Target, an ASCH domain-containing protein from Micrococcales (possibly one domain of it): MPVQQQVIEFHPRHRAAVLNGTKTLTVRWNEAITVGAAWLAFDPAGREMLDGVVLKIQRFPLNKLTAAAVRAPENTDMAEYVRQLRENYYPSMPTDALLDVVHFRIQGPQHR
Starting design, a nanobody, with both chains numbered sequentially as shown: EVQLVESGGGLVQAGGSLRLSCVASGITYPLTSMAWYRQPPGNERDWVATILTRRTFYADSVKGRFTVSRDNAKNTLYLQMNSLEPEDTATYYCWDMSSRIWGQGTLVTVSS

Computed backbone of the complex, before any changes:
Amino acid sequence: MPVQQQVIEFHPRHRAAVLNGTKTLTVRWNEAITVGAAWLAFDPAGREMLDGVVLKIQRFPLNKLTAAAVRAPENTDMAEYVRQLRENYYPSMPTDALLDVVHFRIQGPQHR
Amino acid sequence: EVQLVESGGGLVQAGGSLRLSCVASGITYPLTSMAWYRQPPGNERDWVATILTRRTFYADSVKGRFTVSRDNAKNTLYLQMNSLEPEDTATYYCWDMSSRIWGQGTLVTVSS
């Protein structure tokens, strides 16, 4: 019986960092992401998905998101971080949004 | 078991429109990550369009003419095809990225 796994989309530029384990966190708004197995997708056709797992999800009000929470350098301009997140991905994100900090990793050998 | 059933194919004159449907059953995650592929006679399956949670993607050959959408209440994926050309003649398949299951296909024939 096939097991349905959630799909988490990433920009193709992140594939190498996800594969080598240096990117293990992503910030999302209003997405149905849960703890557990996930396909990590890096192309529109979905042919080269990686097998991953969501380990935990931390939820923050937008105005409480810190550099530490997203594993960014301490001097990161978090207003600019949030502005880019809204502009690039979530133009309708309200000022009282709750953001999910999604912790994940790849699992097992990928693609043979 | 996830099953996908396409419908809405048929014979249409060039310049015409069709709307394809793909009804999904046995889904345990939201229907958020789906794609349309097509297989022209005597050719391999080609990617057409993908719908993710908040983004859609289209092959260059169909941009501006095709629109992918979904109705989660009906577990249904749609492909609206406008300004059809003879080169759009193919069997159209939906594909669920979460389960990696294909539908059976629906034939679209565009006559000149």

Structures and outcomes alike are computed here: each result is a predicted shift in binding, not one observed in an experiment.

### Mutant 1: S33→Y

The first substitution replaces a small serine in CDR1 with a large aromatic residue. In the starting design, which is the first working design, S33 rests against V7, on a strand of the target. In the event of S33→Y, affinity for the target will probably decrease, so serine stays. Y33 still touches the target's V7 and adds contact with its Q6. The extra contact does not pay, perhaps because the larger side chain fits poorly in a space that suits serine.

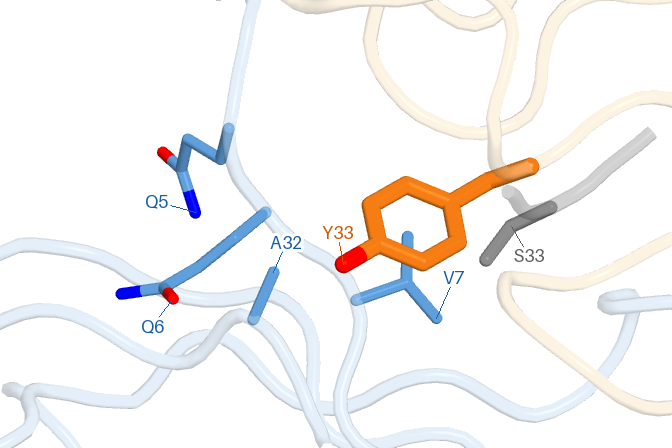
S33→Y in close-up, with the old side chain gray, the new one orange and target residues Q5, Q6, V7 and A32 blue. Only one of the repeated predictions is pictured each time, with dashes for its possible hydrogen bonds; the text follows the consensus of the predictions, so the two can differ.

### Mutant 2: T53→V/W95→I

T53, in CDR2, makes only marginal contact with the target's E31, while W95, in CDR3, packs against the target's G46. According to the prediction, T53→V/W95→I makes the binder worse at holding the target, and neither substitution is kept. V53 now sits against E31 and A32, but I95 has no lasting contact. Elsewhere, T28 loses its hydrogen bonds to Q4 and R54 its packing on Y90, while F57 gains contact with E9. Losing a broad aromatic surface at 95 may contribute, but the pair cannot be separated.

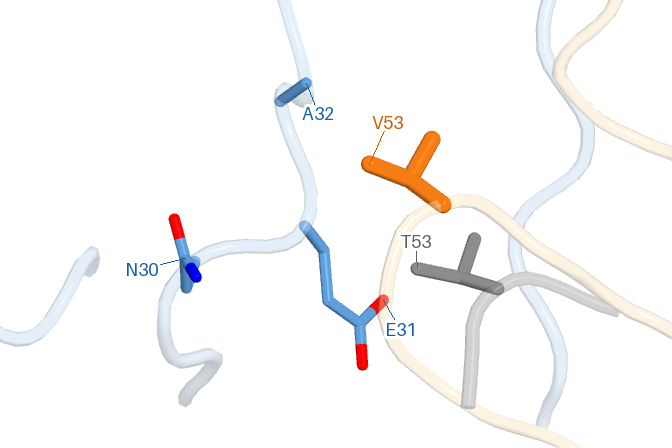
T53→V in close-up, beside target residues N30, E31 and A32.

### Mutant 3: S33→I

This mutant returns to S33, the CDR1 serine against the target's V7, and installs a branched, greasy side chain. Carrying S33→I, the binder is, in relation to the working design, severely impaired in predicted binding. The working design is unchanged. The model does not place I33 reliably, so no contacts can be read from it. As with tyrosine, added bulk seems unwelcome here, although size alone does not explain why the smaller isoleucine fares worse.

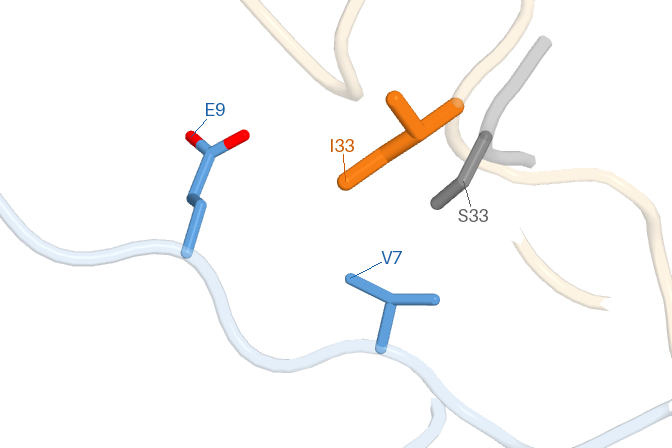
S33→I in close-up, near target residues V7 and E9.

### Mutant 4: Y29→D/P30→A

Both substitutions fall in CDR1. The side chain of Y29 hydrogen-bonds to the backbone of the target's Q4 and packs on Q4 and Q5; P30 has no steady contact. In the event of Y29→D/P30→A, affinity for the target will probably stay put, and the working design is retained. D29 loses the tyrosine's contacts, and A30 only grazes Q4. R54 gains a hydrogen bond to the target's N30 but no longer packs on Y90. The contacts at 29 therefore seem dispensable in this combination, possibly because others compensate.

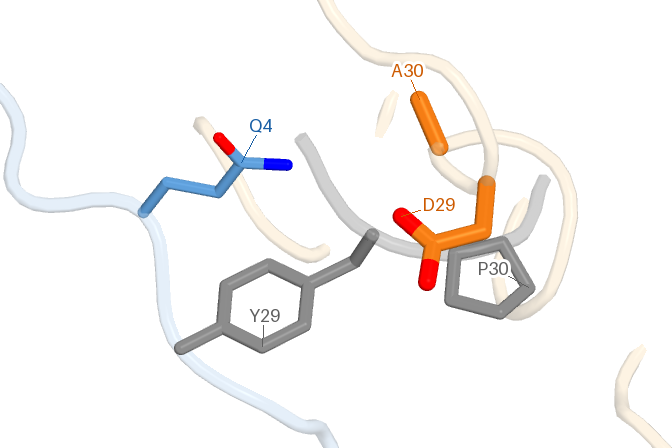
Y29→D/P30→A in close-up, with the old binder laid onto the new pose, near the target's Q4.

### Mutant 5: S33→R

Here S33, still packed on the target's V7, gives way to a long, positively charged side chain. According to the prediction, S33→R makes the binder far worse at holding the target, and serine remains in place. The pose at R33 is too uncertain to interpret. Acidic E9 and E31 lie in the neighborhood, yet any attraction to them evidently does not rescue the mutant. Tyrosine, isoleucine and arginine are all larger than serine, which is consistent with limited room at this position.

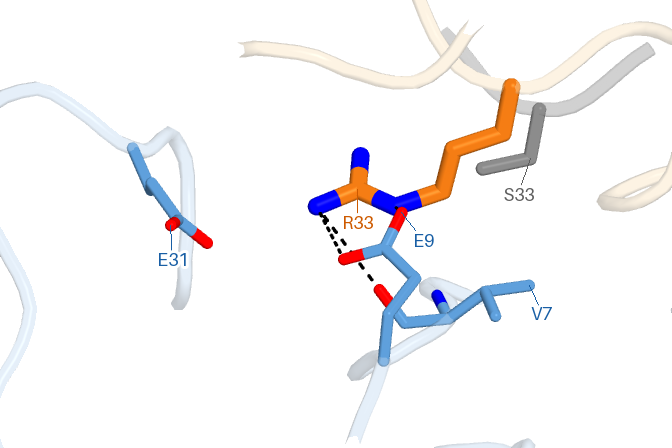
S33→R in close-up, near target residues V7, E9 and E31.

### Mutant 6: T50→I/S98→V

T50, in CDR2, hydrogen-bonds through its side chain to the backbone of the target's P44 and packs on that proline. S98, in CDR3, pairs backbone to backbone with Q5, adds a side-chain hydrogen bond to Q5's backbone, and reaches W39 through its own backbone. Carrying T50→I/S98→V, the binder is, in relation to the working design, greatly impaired in predicted binding. The mutant is dropped. Neither new residue has a dependable pose. Both substitutions remove a hydroxyl that was hydrogen-bonding, a plausible cost, but their shares are unknown.

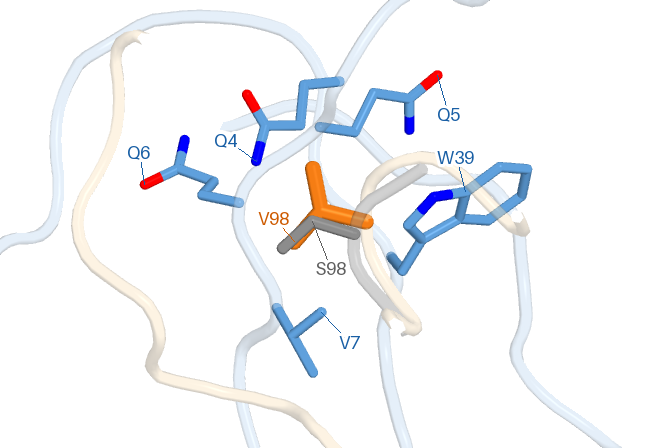
S98→V in close-up, laid onto the earlier design's pose, near target residues Q4, Q5, Q6, V7 and W39.

### Mutant 7: R100→G

R100, in CDR3, lays its long side chain against the target's W39 and M49. Glycine has no side chain to offer in its place. In the event of R100→G, affinity for the target will probably decrease, and arginine is kept. G100 makes no steady contact, T28 loses its hydrogen bonds to Q4, and Y29 no longer packs on Q5. The likeliest reason is the simplest: the surface that covered W39 and M49 is gone.

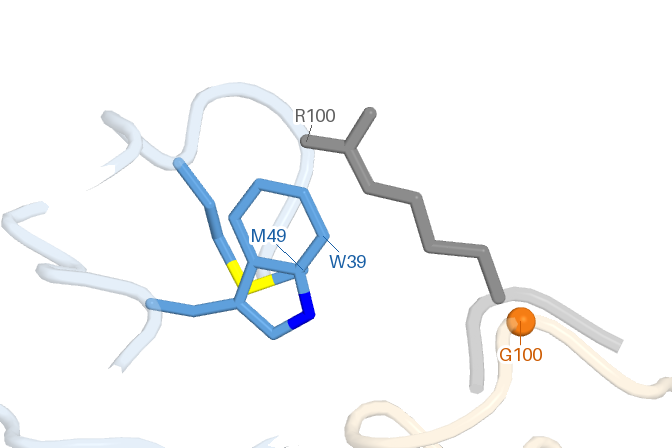
R100→G in close-up, beside target residues W39 and M49.

### Mutant 8: T56→L

T56 belongs to CDR2 but has no steady contact with the target. The substitution trades its small polar side chain for a larger, greasy one. According to the prediction, T56→L makes the binder no better or worse at holding the target, so the working design stands. L56 also finds nothing to touch. T28's hydrogen bonds to Q4 and Y29's packing on Q5 disappear from the model, without a visible penalty. A residue facing away from the interface would be expected to matter little.

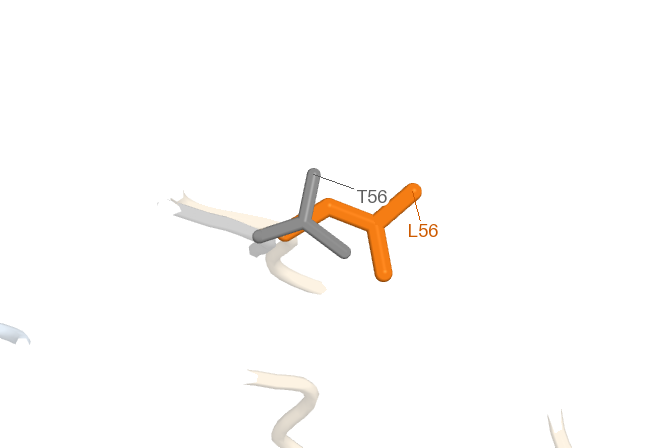
T56→L in close-up, with no target residue near enough to be drawn.

### Mutant 9: R54→Q

R54, in CDR2, forms a salt bridge with the target's E31 and packs on Y90. Glutamine is shorter and uncharged, but still polar. Carrying R54→Q, the binder is, in relation to the working design, improved in predicted binding, and it becomes the new working design. Q54's side chain hydrogen-bonds to the backbone of the target's W29 and N30 while packing on W29 and Y90. A neutral, polar side chain may suit this mixed surface better than a full charge, even at the price of the salt bridge.

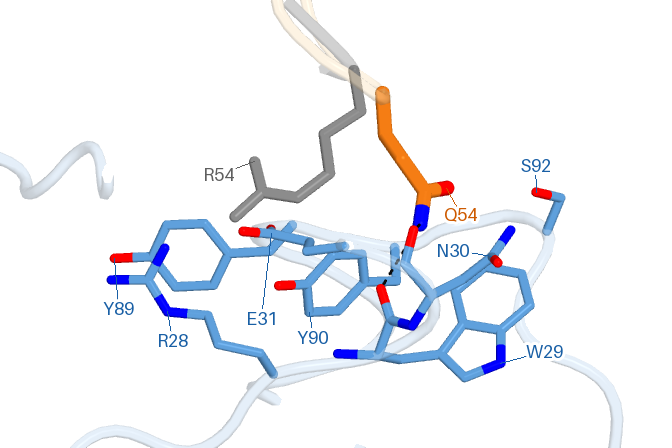
R54→Q in close-up, among target residues R28, W29, N30, E31, Y89, Y90 and S92.

### Mutant 10: Q54→R/R100→Y

The first substitution restores arginine at 54, giving up glutamine's hydrogen bonds to the backbone of W29 and N30 and its packing on W29 and Y90. The second replaces R100, which packs on the target's W39 and M49, with an aromatic residue. In the event of Q54→R/R100→Y, affinity for the target will probably decrease, and Q54 and R100 both stay. R54 now packs on N30 and E31, while Y100 still covers W39 and M49. The return to arginine probably accounts for some of the loss, given the previous mutant; the effect of Y100 alone remains unknown.

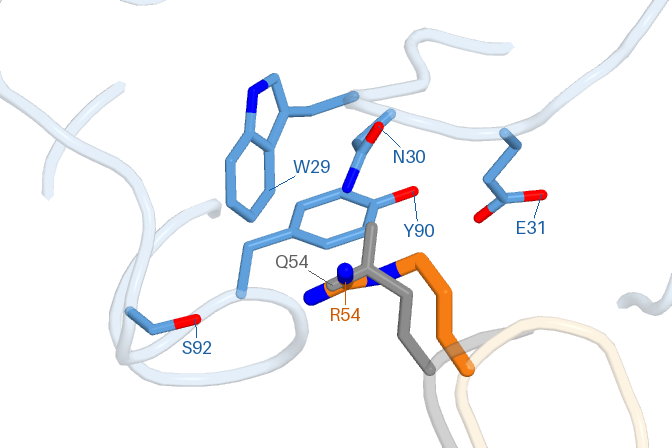
Q54→R in close-up, among target residues W29, N30, E31, Y90 and S92.

### Mutant 11: R100→E

R100 still packs on the target's W39 and M49 in the working design. This substitution reverses its charge. According to the prediction, R100→E makes the binder far worse at holding the target, and it is not adopted. E100 keeps M49 and gains a salt bridge with the target's R112, but loses W39. The lost packing may hurt, as with glycine, yet the contacts do not explain why glutamate does so much worse despite its new ionic partner.

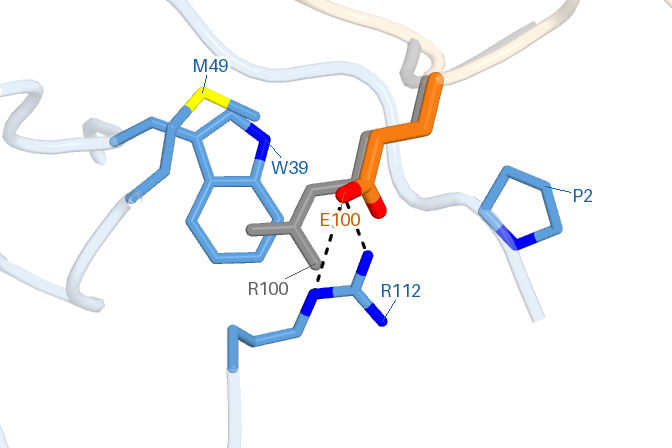
R100→E in close-up, near target residues P2, W39, M49 and R112.

### Mutant 12: D96→I

D96 lies in CDR3 without steady contact with the target; isoleucine replaces its negative charge with a greasy side chain. Carrying D96→I, the binder is, in relation to the working design, impaired in predicted binding, so aspartate is retained. I96 does not touch the target either. Around it, S33 leaves V7, Q54 loses its hydrogen bond to N30's backbone, and S98 loses its side-chain bond to Q5's backbone, while G26, T28 and Y29 gain contacts with Q4 or Q6. The effect therefore looks indirect, perhaps through a disturbed loop.

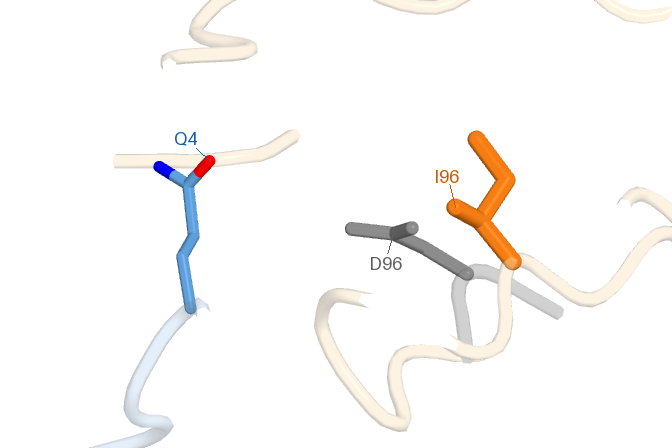
D96→I in close-up, with the target's Q4.

### Mutant 13: T28→V/S98→Y

In the working design, T28 of CDR1 has no steady contact. S98 of CDR3 holds its backbone pairing with Q5, its side-chain bond to Q5's backbone and its backbone bond to W39. In the event of T28→V/S98→Y, affinity for the target will probably fall sharply, and the mutant is set aside. Neither new side chain is placed with confidence. A bulky tyrosine might disrupt the closely held segment around 98, but the pairing leaves that unproven.

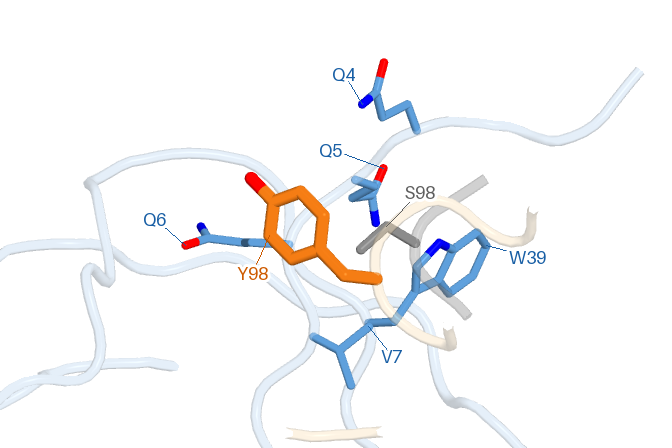
S98→Y in close-up, near target residues Q4, Q5, Q6, V7 and W39.

### Mutant 14: Y29→I/T50→K

Y29 packs on the target's Q4, and T50's side chain hydrogen-bonds to the backbone of P44. According to the prediction, Y29→I/T50→K makes the binder no better or worse at holding the target; the working design carries on unaltered. I29 packs on Q4, Q5 and Q6, with a backbone hydrogen bond to Q4. K50 forms a salt bridge with E9 and packs on P44. Y37 loses its bond to A45's backbone, among other shifts. New contacts, including an attraction between opposite charges, seem merely to offset the old ones.

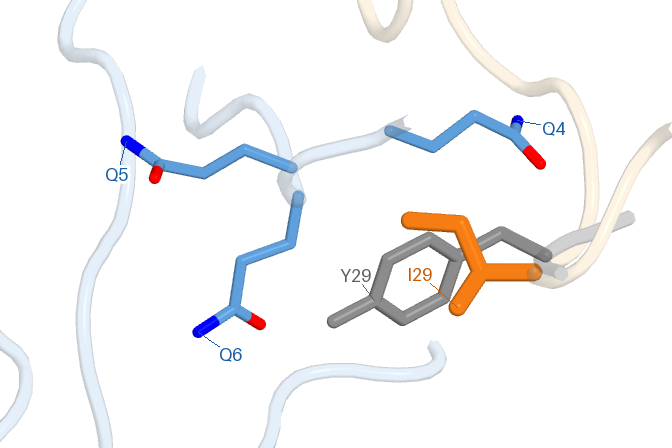
Y29→I in close-up, near target residues Q4, Q5 and Q6.

### Mutant 15: S98→R

This substitution tests position 98 alone, where serine bonds to Q5 through both side chain and backbone, and to W39 through its backbone. Carrying S98→R, the binder is, in relation to the working design, unchanged in predicted binding, and serine is kept. R98 preserves both backbone links, swaps the side-chain bond to Q5 for one to Q4, and packs on Q5 and Q6. Keeping the backbone contacts and a polar side chain may be what makes arginine tolerable.

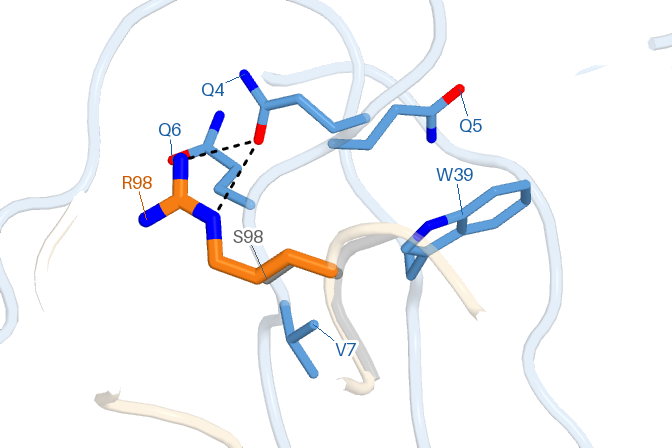
S98→R in close-up, near target residues Q4, Q5, Q6, V7 and W39.

### Mutant 16: T50→F/L52→N

Both positions are in CDR2. T50 hydrogen-bonds to the backbone of the target's P44, and L52 packs on E9. In the event of T50→F/L52→N, affinity for the target will probably drop steeply, and both original residues remain. No trustworthy placement emerges for F50 or N52. The pair puts a bulky aromatic where a small polar residue sat, and a polar residue where a greasy one sat. Either could be harmful, and nothing here tells them apart.

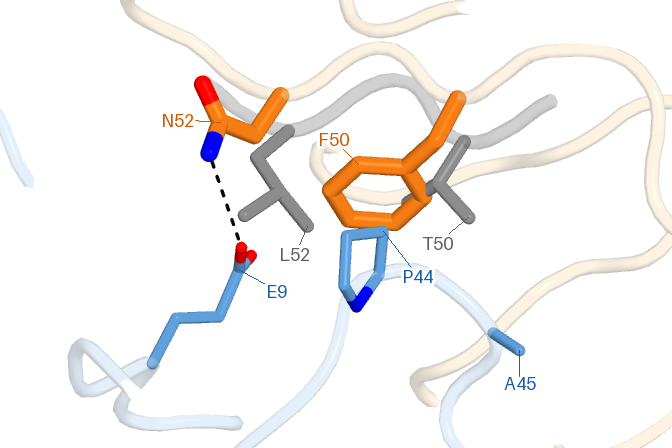
T50→F/L52→N in close-up, near target residues E9, P44 and A45.

### Mutant 17: L52→W/M97→T

L52, in CDR2, packs on the target's E9, and M97, in CDR3, packs on V7. According to the prediction, L52→W/M97→T makes the binder better at holding the target, and the mutant becomes the working design. W52 spreads over E9, A41, F42, D43 and P44, while T97 touches V7 and M49. W47 gains a side-chain bond to P44's backbone, though Q54 loses W29 and its bond to N30. Tryptophan's broad aromatic surface is a likely contributor, but the gain belongs to the pair.

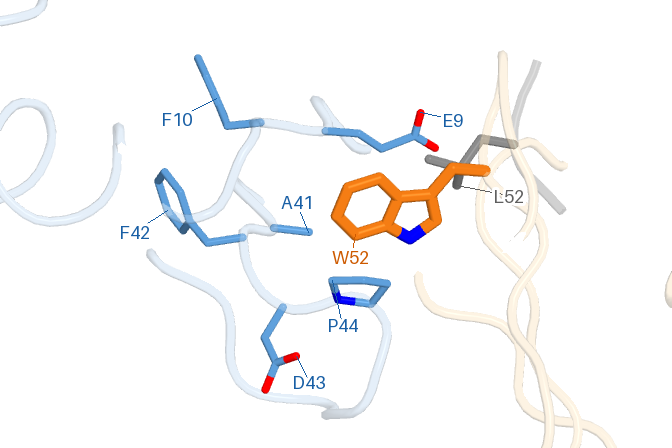
L52→W in close-up, among target residues E9, F10, A41, F42, D43 and P44.

### The best design

The last mutant is the overall best, combining R54→Q, L52→W and M97→T. Its binding is predicted to be far better than that of the starting design.

Final design: EVQLVESGGGLVQAGGSLRLSCVASGITYPLTSMAWYRQPPGNERDWVATIWTQRTFYADSVKGRFTVSRDNAKNTLYLQMNSLEPEDTATYYCWDTSSRIWGQGTLVTVSS

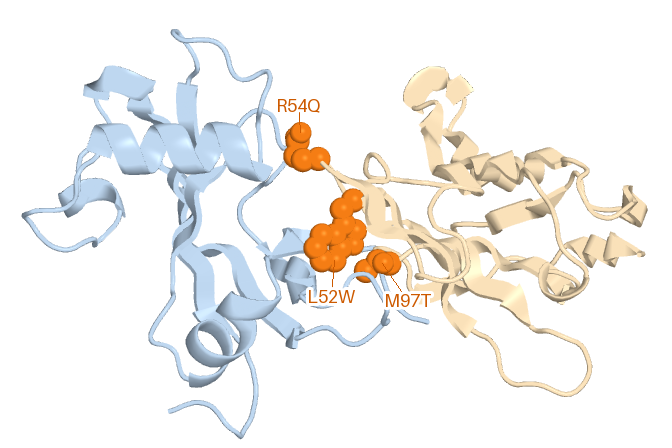
The whole final complex, with the target pale blue, the binder pale orange and the side chains changed from the start shown as orange spheres.

### What this target wants from a binder

The predictions favor a small residue at 33, beside V7: tyrosine, isoleucine and arginine each cost binding on their own. At 100, they favor arginine against W39 and M49. Glycine and glutamate both do worse, while tyrosine was tried only alongside a change at 54.

At 54, neutral, polar glutamine is preferred to arginine, even with E31 nearby. At 52, a broad aromatic side chain looks promising across E9 and the 41–44 stretch, with threonine at 97 as its tested partner; their separate effects are unknown.

Position 98 supplies backbone hydrogen bonds to Q5 and W39. Serine and arginine are both acceptable there; valine and tyrosine appeared only in pairs that failed badly in the predictions. At 50, near P44, threonine works, and lysine is tolerated alongside Y29→I. Isoleucine and phenylalanine are best treated with caution, since each was tested only in a strongly unfavorable pair.

Positions 29 and 56 appear more forgiving, though 29 was varied only in combination. Lack of contact is no guarantee of freedom, however: D96 touches nothing steadily, yet isoleucine there is predicted to weaken binding. Above all, the predictions caution against adding bulk at 33, reversing the charge at 100, or counting a new salt bridge as a gain in itself.